The surface that this binder covers is mostly helical, with a stretch of strand along one edge. It belongs to a RelE/ParE family toxin from a type II toxin-antitoxin system of Actinomycetota, and the sequence may be just one domain of that protein. All structures and binding effects here are model predictions, so experiments could show something different.

Target: MGRGRGRIAQPLSVTRRVIIRPAAEQDITDAVDWYAGRAPEQIGRFLDELAAAVTRSAESPRLFRTVHREVRRAALRVFPYFVWFVLDDDADLVRVIAVTHYRRDPAVVRSRLEG

Starting minibinder, 83 residues: MKKKKLSKRAKRFLKRILRRLKKRLKKDKDFKKILSEVIGKLFALLFAVEGGEGPEEMKELAKEYKEEFLTMTPEEMEAYIDQ

This is the structural model for those sequences.
């Protein structure tokens, strides 16, 4: 809900905790580096859409169906990237495990889940 | 009475991003404009990660970081990143 947000009383934020795993932090760093070398004007918009996808994942994780075991996936709206995340069993924590371009082999994401 | 601060993990992530921007864009005439925009957007992402603080608090923290980074000399920026 983007319009009139300041005009409508909302419950206090009940957004789940989010952890971005180190490998996902590196994925984001690599994506920013790629845009910095090719289209630096897009970095801000990329980060906006990434934050929005992470926020949606934390607010309503079960709207994103599992695609492998417990891993769920949220697409960015314009940029060809997925945010891959898991919802912990106690349901109060979302862990972002990868941020990958659509062309990336999903086996990389699955290997990050294997423990 | 301490200002709100980023967590150690969030600072490390911020520094990695800043290092890449500086390396790629240090000669770009729009570097400061891009840097200012990226800091603001990166703080929006960090708000989602740090959990639950109001967006106003994160906006104020982003403003403070923008002001500090935009007034740094290149040498000061390098020192900050290398810590």
């Amino acid at each position: 809900m983007g319009r009139g947000r300041g005009r409508i009383a909302q419950p206090l934020s009940v957004t789940r905790r989010v952890i971005i795993r180190p490998a996902a932090e590196q994925d984001i760093t690599d994506a920013v580096d790629w845009y910095a070398g090719r289209a630096p004007e897009q970095i801000g918009r990329f980060l906006d859409e990434l934050a929005a996808a992470v926020t949606r994942s934390a607010e309503s994780p079960r709207l994103f169906r599992t695609v492998h075991r417990e891993v769920r996936r949220a697409a960015l709206r314009v940029f060809p990237y997925f945010v891959w995340f898991v919802l912990d069993d106690d349901a109060d924590l979302v862990r972002v495990i990868a941020v990958t371009h659509y062309r990336r082999d999903p086996a990389v994401v699955r290997s990050r889940l294997e423990g | 009475m301490k200002k709100k601060k980023l967590s150690k993990r969030a600072k490390r992530f911020l520094k990695r991003i800043l290092r890449r921007l500086k390396k790629r864009l240090k000669k770009d005439k729009d570097f400061k404009k891009i840097l200012s925009e990226v800091i603001g957007k990166l703080f929006a992402l960090l708000f989602a990660v740090e959990g639950g603080e109001g967006p106003e608090e994160m906006k104020e923290l982003a403003k403070e970081y923008k002001e500090e980074f935009l007034t740094m000399t290149p040498e000061e920026m390098e020192a900050y990143i290398d810590q």

The binder initially meets the target through its first two helices. Each mutant is built on and compared with the template, the best design so far. Substitutions are always in the binder.

What is your verdict on I17W with L21G: a help, a hindrance, or neither for predicted binding? A large hindrance. In helix 1, I17 rests on the target's T29, while L21 grazes its V32, A36 and I43. The tryptophan reaches the target's A36 and I43 instead, and the glycine makes no lasting contact. The binder moves, and its R24 loses a salt bridge to the target's D33. The bulky ring may displace the helix, or the glycine may weaken it.

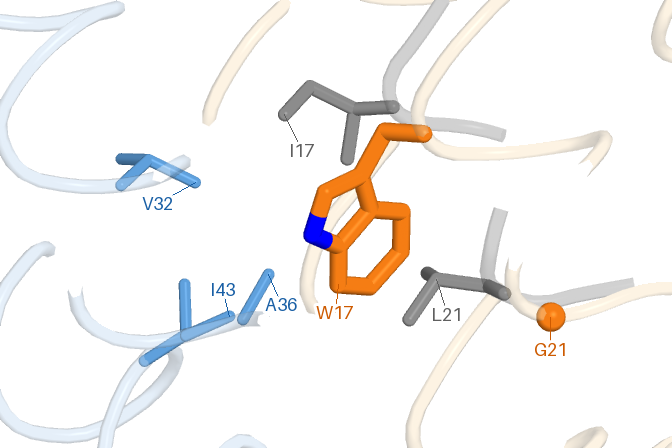
I17W and L21G near the target's V32, A36 and I43, with the old binder laid onto the new pose, old side chains gray, new ones orange and target residues blue. Only one of the repeated predictions is pictured each time, with dashes for its possible hydrogen bonds; a bond that most other predictions lack is treated as absent in the text.

Only mutants predicted to bind better earn a place in the budget, so does R9Q with V49I qualify? It qualifies; predicted binding goes up. R9, in helix 1, only brushes the target's I19 and E25, whereas glutamine hydrogen-bonds to E25 and to the backbone of I20. In helix 2, isoleucine keeps valine's contact with the target's I20 and offers a little more nonpolar surface. Either could account for the gain, and both enter the template.

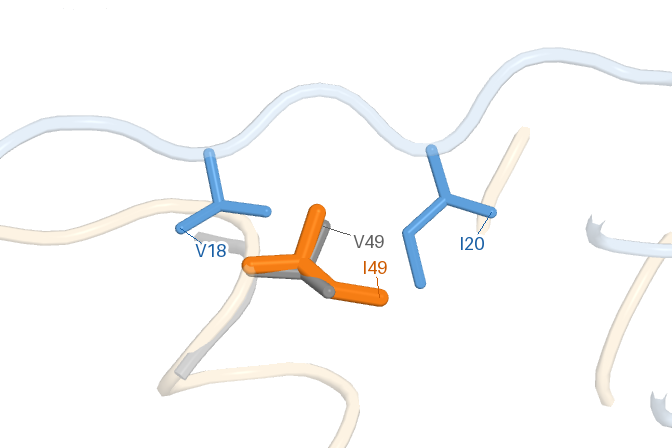
V49I beside the target's V18 and I20.

Is the K41F, A48K mutant predicted to bind worse than the template? Yes, it is worse. K41, in helix 2, forms a salt bridge with the target's D48. Phenylalanine gives that up to lie against the target's I28, L47, L50 and A51. Further along, lysine presses on the target's T55, which alanine only skims. The added nonpolar contact may not repay the loss of a polar partner for D48, though the lysine could also be responsible.

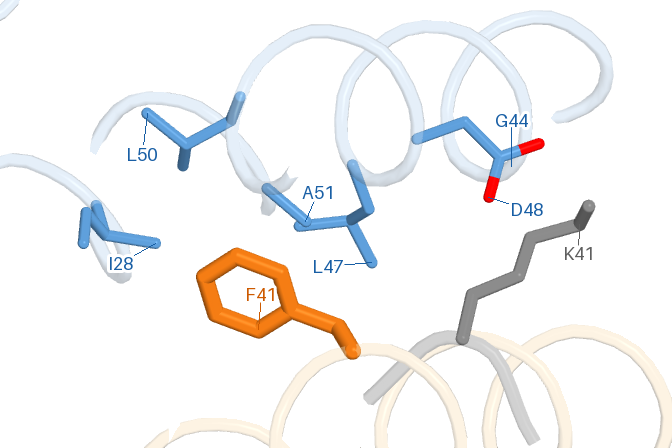
K41F among the target's I28, G44, L47, D48, L50 and A51.

Which word fits the predicted binding of F13Y with E50H: stronger or weaker? Weaker, by a wide margin. Tyrosine in helix 1 touches the target's E25 and I28 just as phenylalanine does, and position 50 in helix 2 stays clear of the target with either residue. However, the binder's Q9 loses its hydrogen bond to the backbone of the target's I20. The extra hydroxyl perhaps disturbs that corner, but the contacts do not readily explain so large a drop.

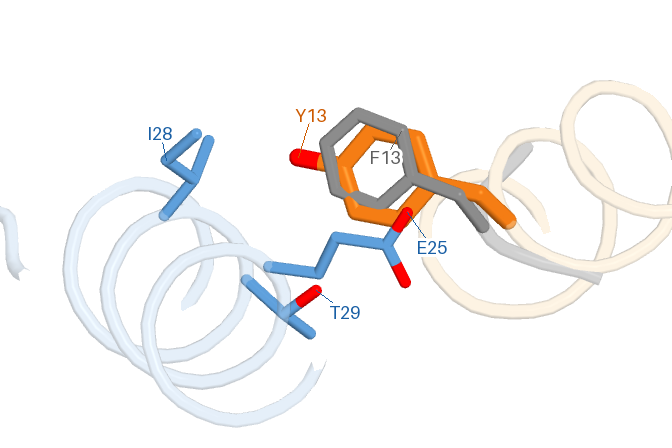
F13Y beside the target's E25, I28 and T29.

Relative to the template, is the R24Q, L25M, G52N mutant a tighter or a looser binder in the model? Looser. In helix 1, glutamine replaces arginine's salt bridge to the target's D33 with hydrogen bonds, keeping contact with A36 but not G37. Methionine meets the target's P40 as leucine does. Position 52, in the loop after helix 2, makes no lasting contact before or after. The cost could lie in the lost charge or in the loop, since glycine allows backbone shapes that other residues resist.

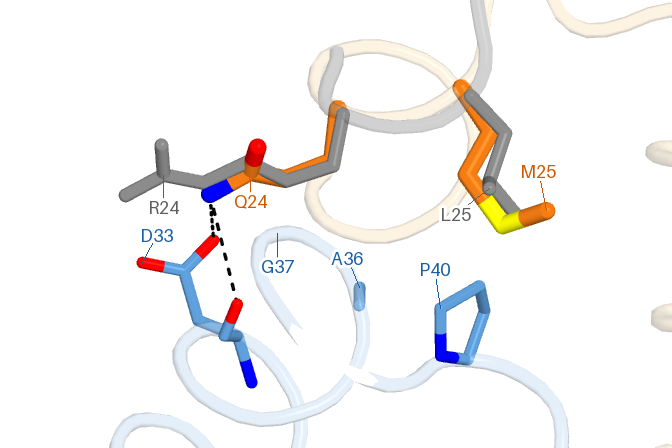
R24Q and L25M facing the target's D33, A36, G37 and P40.

True or false: Q9K with K41H weakens predicted binding? False; it hardly changes. K9 keeps the hydrogen bond to the backbone of the target's I20 and forms a salt bridge with E25. H41 trades a salt bridge to the target's D48 for a hydrogen bond and leans on L47. The binder settles differently, but both acidic residues retain polar partners, which may explain the tie. Neither substitution is kept.

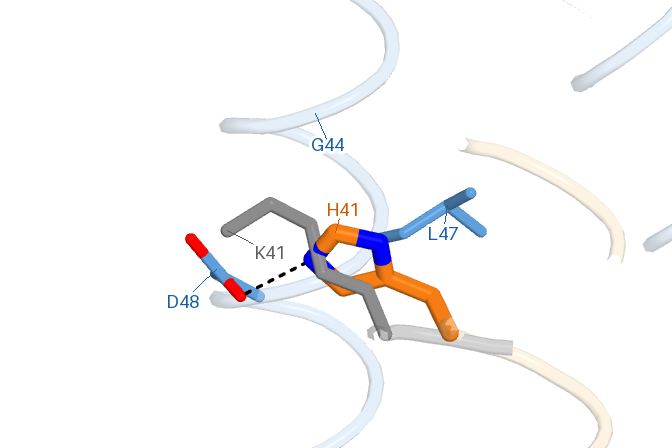
K41H near the target's G44, L47 and D48.

Are R24H, K33P and E68M together a help, a hindrance, or neither for predicted binding? A hindrance. Histidine hydrogen-bonds to the target's D33 in place of the salt bridge and still touches A36. The binder's positions 33 and 68, in helices 2 and 3, have no steady contact with the target either way. Proline can disrupt a helix, so it is a plausible culprit, but this mutant cannot separate the three.

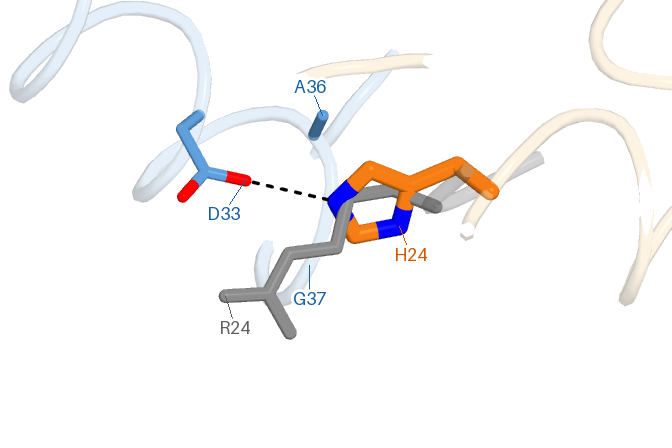
R24H facing the target's D33, A36 and G37.

If the budget covers only predicted improvements, does the R24Y, V38T, I49F mutant qualify? It doesn't; predicted binding goes down. Y24 hydrogen-bonds to the target's D33 and covers A36 and G37, without arginine's salt bridge. T38, in helix 2, keeps valine's contact with the target's I43 but brings a hydroxyl to that nonpolar neighbor. F49 extends beyond the target's I20 to V18 and V54, and makes a backbone hydrogen bond with V18. Touching more of the target does not guarantee a better fit.

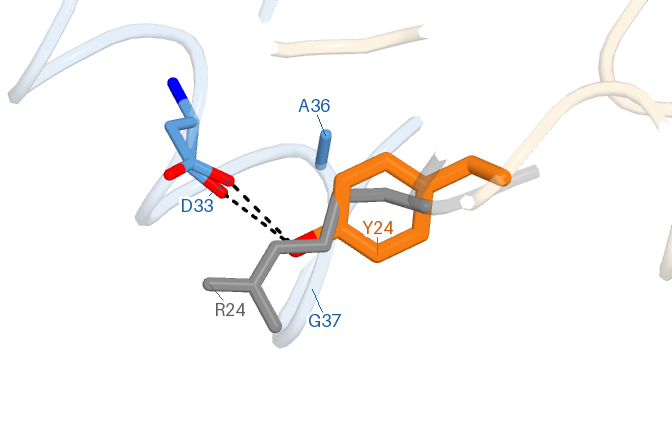
R24Y facing the target's D33, A36 and G37.

Is the I17V, R24H, V38A mutant expected to bind worse than the template? No, it is better. V17 keeps the target's T29 but releases V32, and A38 only grazes I43 and L47, where valine sits firmly on I43. H24 again hydrogen-bonds to the target's D33. The binder repositions, bringing its R16 onto the target's T29 and its F31 onto A36 and P40, while its L25 leaves P40. Since R24H also appears in a losing mutant, the smaller side chains may be what allows a better seating. All three join the template.

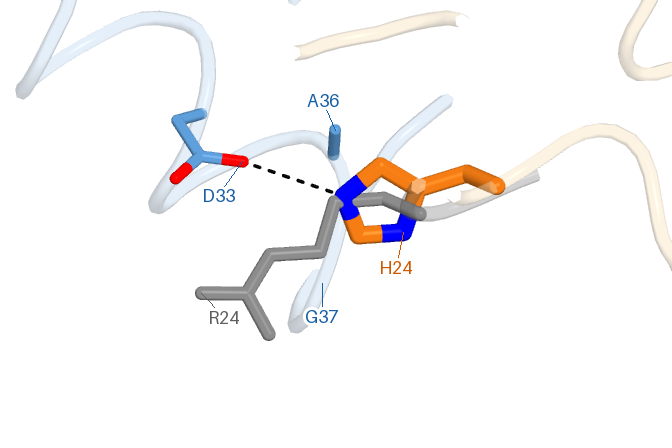
R24H beside the target's D33, A36 and G37.

Stronger or weaker: which describes predicted binding with L25F, G52Q and G54S? Much weaker. Position 25 makes no lasting contact with either side chain. Both loop glycines skim the target's V14; Q52 instead brushes its L12, T15 and R17, and S54 loses touch. The binder shifts, and its F31 and I34 leave their contacts around the target's P40 and I43. A less flexible loop might change how the helices sit.

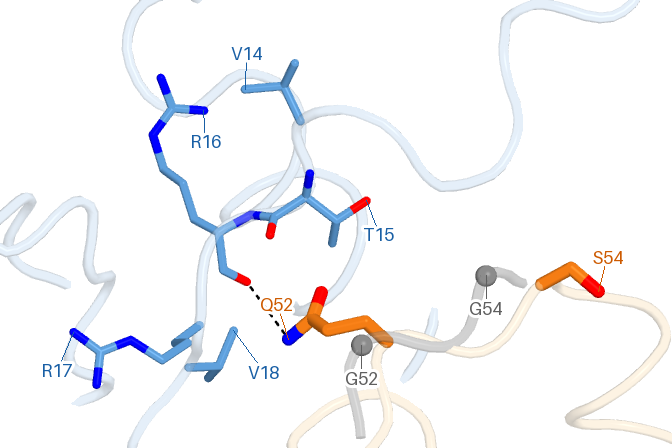
G52Q and G54S near the target's V14, T15, R16, R17 and V18.

Against the template, is the K22H, G52Q mutant modelled as tighter or looser? Far looser. Position 22, in helix 1, stays off the target, and Q52 grazes the target's T15 rather than V14. As the binder moves, its R16 and V17 leave the target's T29, and its R20 loses a salt bridge to D30. Suspicion again falls on the loop glycine, although K22H is not excluded.

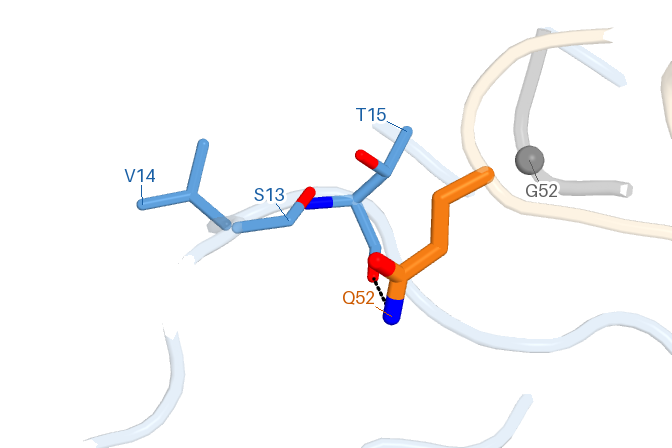
G52Q near the target's S13, V14 and T15.

True or false: A48M with G54S makes a weaker binder in the model? True, and markedly so. Methionine reaches the target's V18, A51, V54 and T55, where alanine has no steady contact, while serine loses glycine's light touch on V14. Elsewhere, the binder's R16 and V17 come off the target's T29, and its F31 comes off A36. A long side chain at 48 may prop the helices away, or the loop change may do the harm.

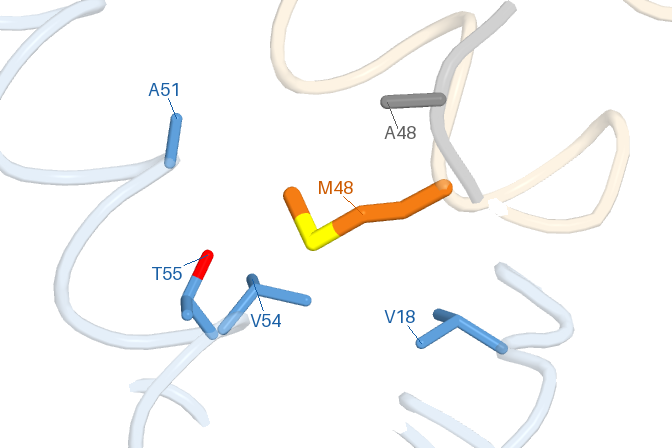
A48M among the target's V18, A51, V54 and T55.

What is the verdict on L25F with G54S for predicted binding: help, hindrance, or neither? A hindrance. Phenylalanine now reaches the target's P40, which the template's leucine does not, and serine again misses V14. The binder slides, losing the contacts of its R16 and V17 with the target's T29 and of its F31 with A36. The drop is milder than when G52Q is also present, suggesting that G52Q carries its own cost.

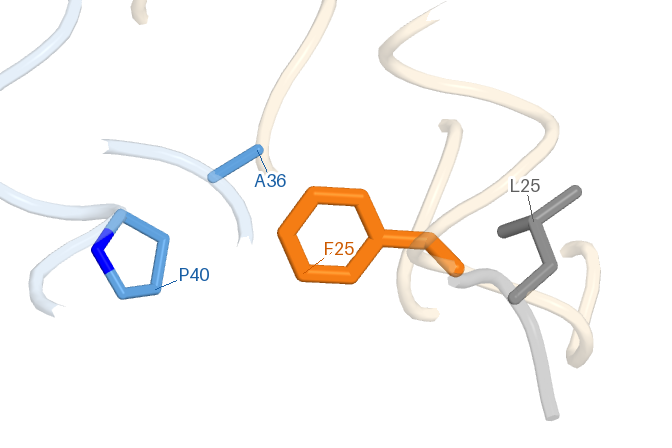
L25F near the target's A36 and P40.

On a budget reserved for predicted gains, does L25F with E53I qualify? It doesn't; predicted binding falls sharply. F25 again lies on the target's P40, and isoleucine in the loop loses glutamate's faint contact with V14. The binder moves, with the same losses at the target's T29 and A36. The binder's F31 loses A36 in every L25F mutant, so the new ring may compete with it, although each also carries a loop substitution.

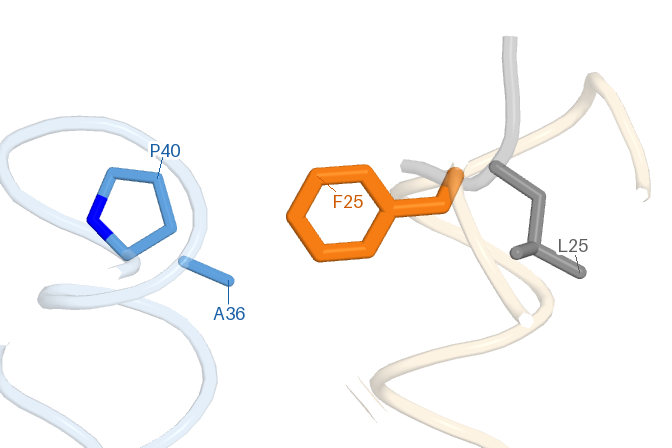
L25F beside the target's A36 and P40.

Is the H24R, G52K mutant a worse binder than the template by prediction? Yes, far worse. Arginine restores the salt bridge to the target's D33, while lysine loses glycine's slight contact with V14. The binder reorients, and its F31 and I34 again leave the target's A36, P40 and I43. The recovered charge pair does not rescue this mutant, which adds to the indirect case for glycine at 52.

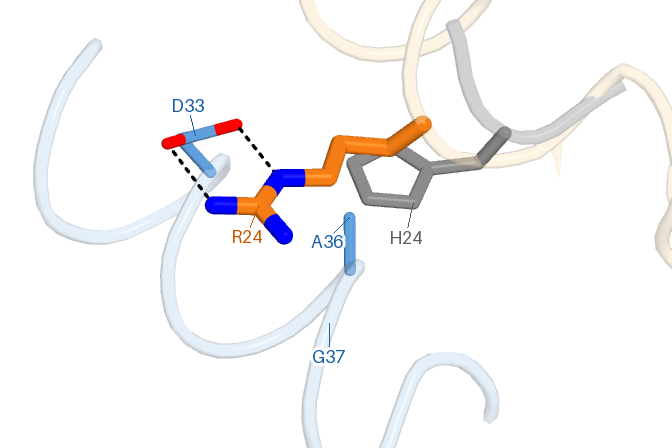
H24R facing the target's D33, A36 and G37.

Stronger or weaker: what is predicted for I49R with E53D? Neither; about equal. Isoleucine lies against the target's V18 and I20. Arginine gives up I20, keeps V18 and adds hydrogen bonds to the backbone of the target's R16 and V18. Aspartate preserves the loop's negative charge and grazes the target's T15 instead of V14. The new bonds may offset lost packing, including that of the binder's F31. The template stands.

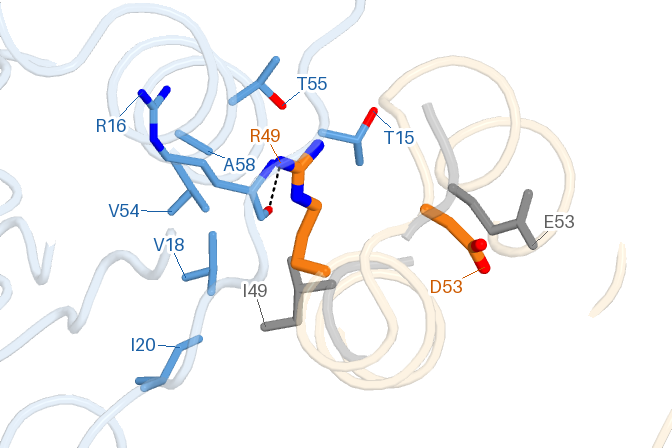
I49R and E53D near the target's T15, R16, V18, I20, V54, T55 and A58.

The best design overall carries R9Q, I17V, R24H, V38A and V49I. It is predicted to bind far better than the starting design, with a confidently modelled interface.

Final design: MKKKKLSKQAKRFLKRVLRRLKKHLKKDKDFKKILSEAIGKLFALLFAIEGGEGPEEMKELAKEYKEEFLTMTPEEMEAYIDQ

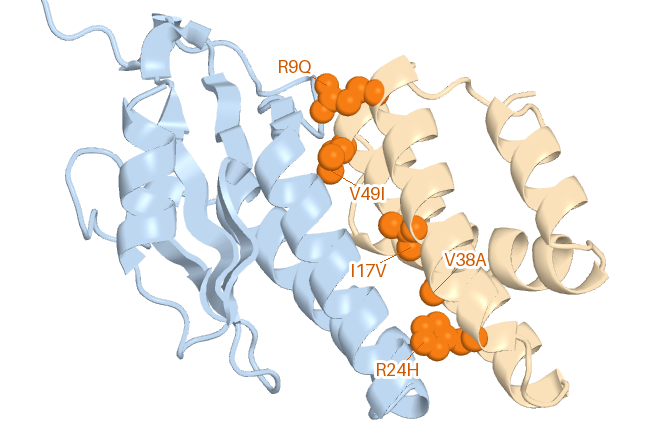
The whole final complex, with the target pale blue, the binder pale orange and side chains that differ from the start shown as orange spheres.

The predictions favor a binder that gives this target's acidic residues polar partners. That means glutamine or possibly lysine at binder position 9 for the target's E25 and I20 backbone, R20 for its D30 and D33, histidine at 24 for its D33, and lysine or possibly histidine at 41 for its D48. Hydrogen bonds appear able to stand in for salt bridges.

Nonpolar contacts carry the rest: the binder's F13 on the target's I28, L21 on V32, F31 and I34 around P40, L42 on L47, L45 on A51, and I49 on V18 and I20. The favored design has modest side chains at binder positions 17, 38 and 48 and keeps the loop glycines at 52 and 54. Replacing those glycines, adding bulk at 17, 25 or 48, or using tyrosine at 13 or phenylalanine at 41 accompanies weaker predicted binding. These are best avoided, though none is tested alone.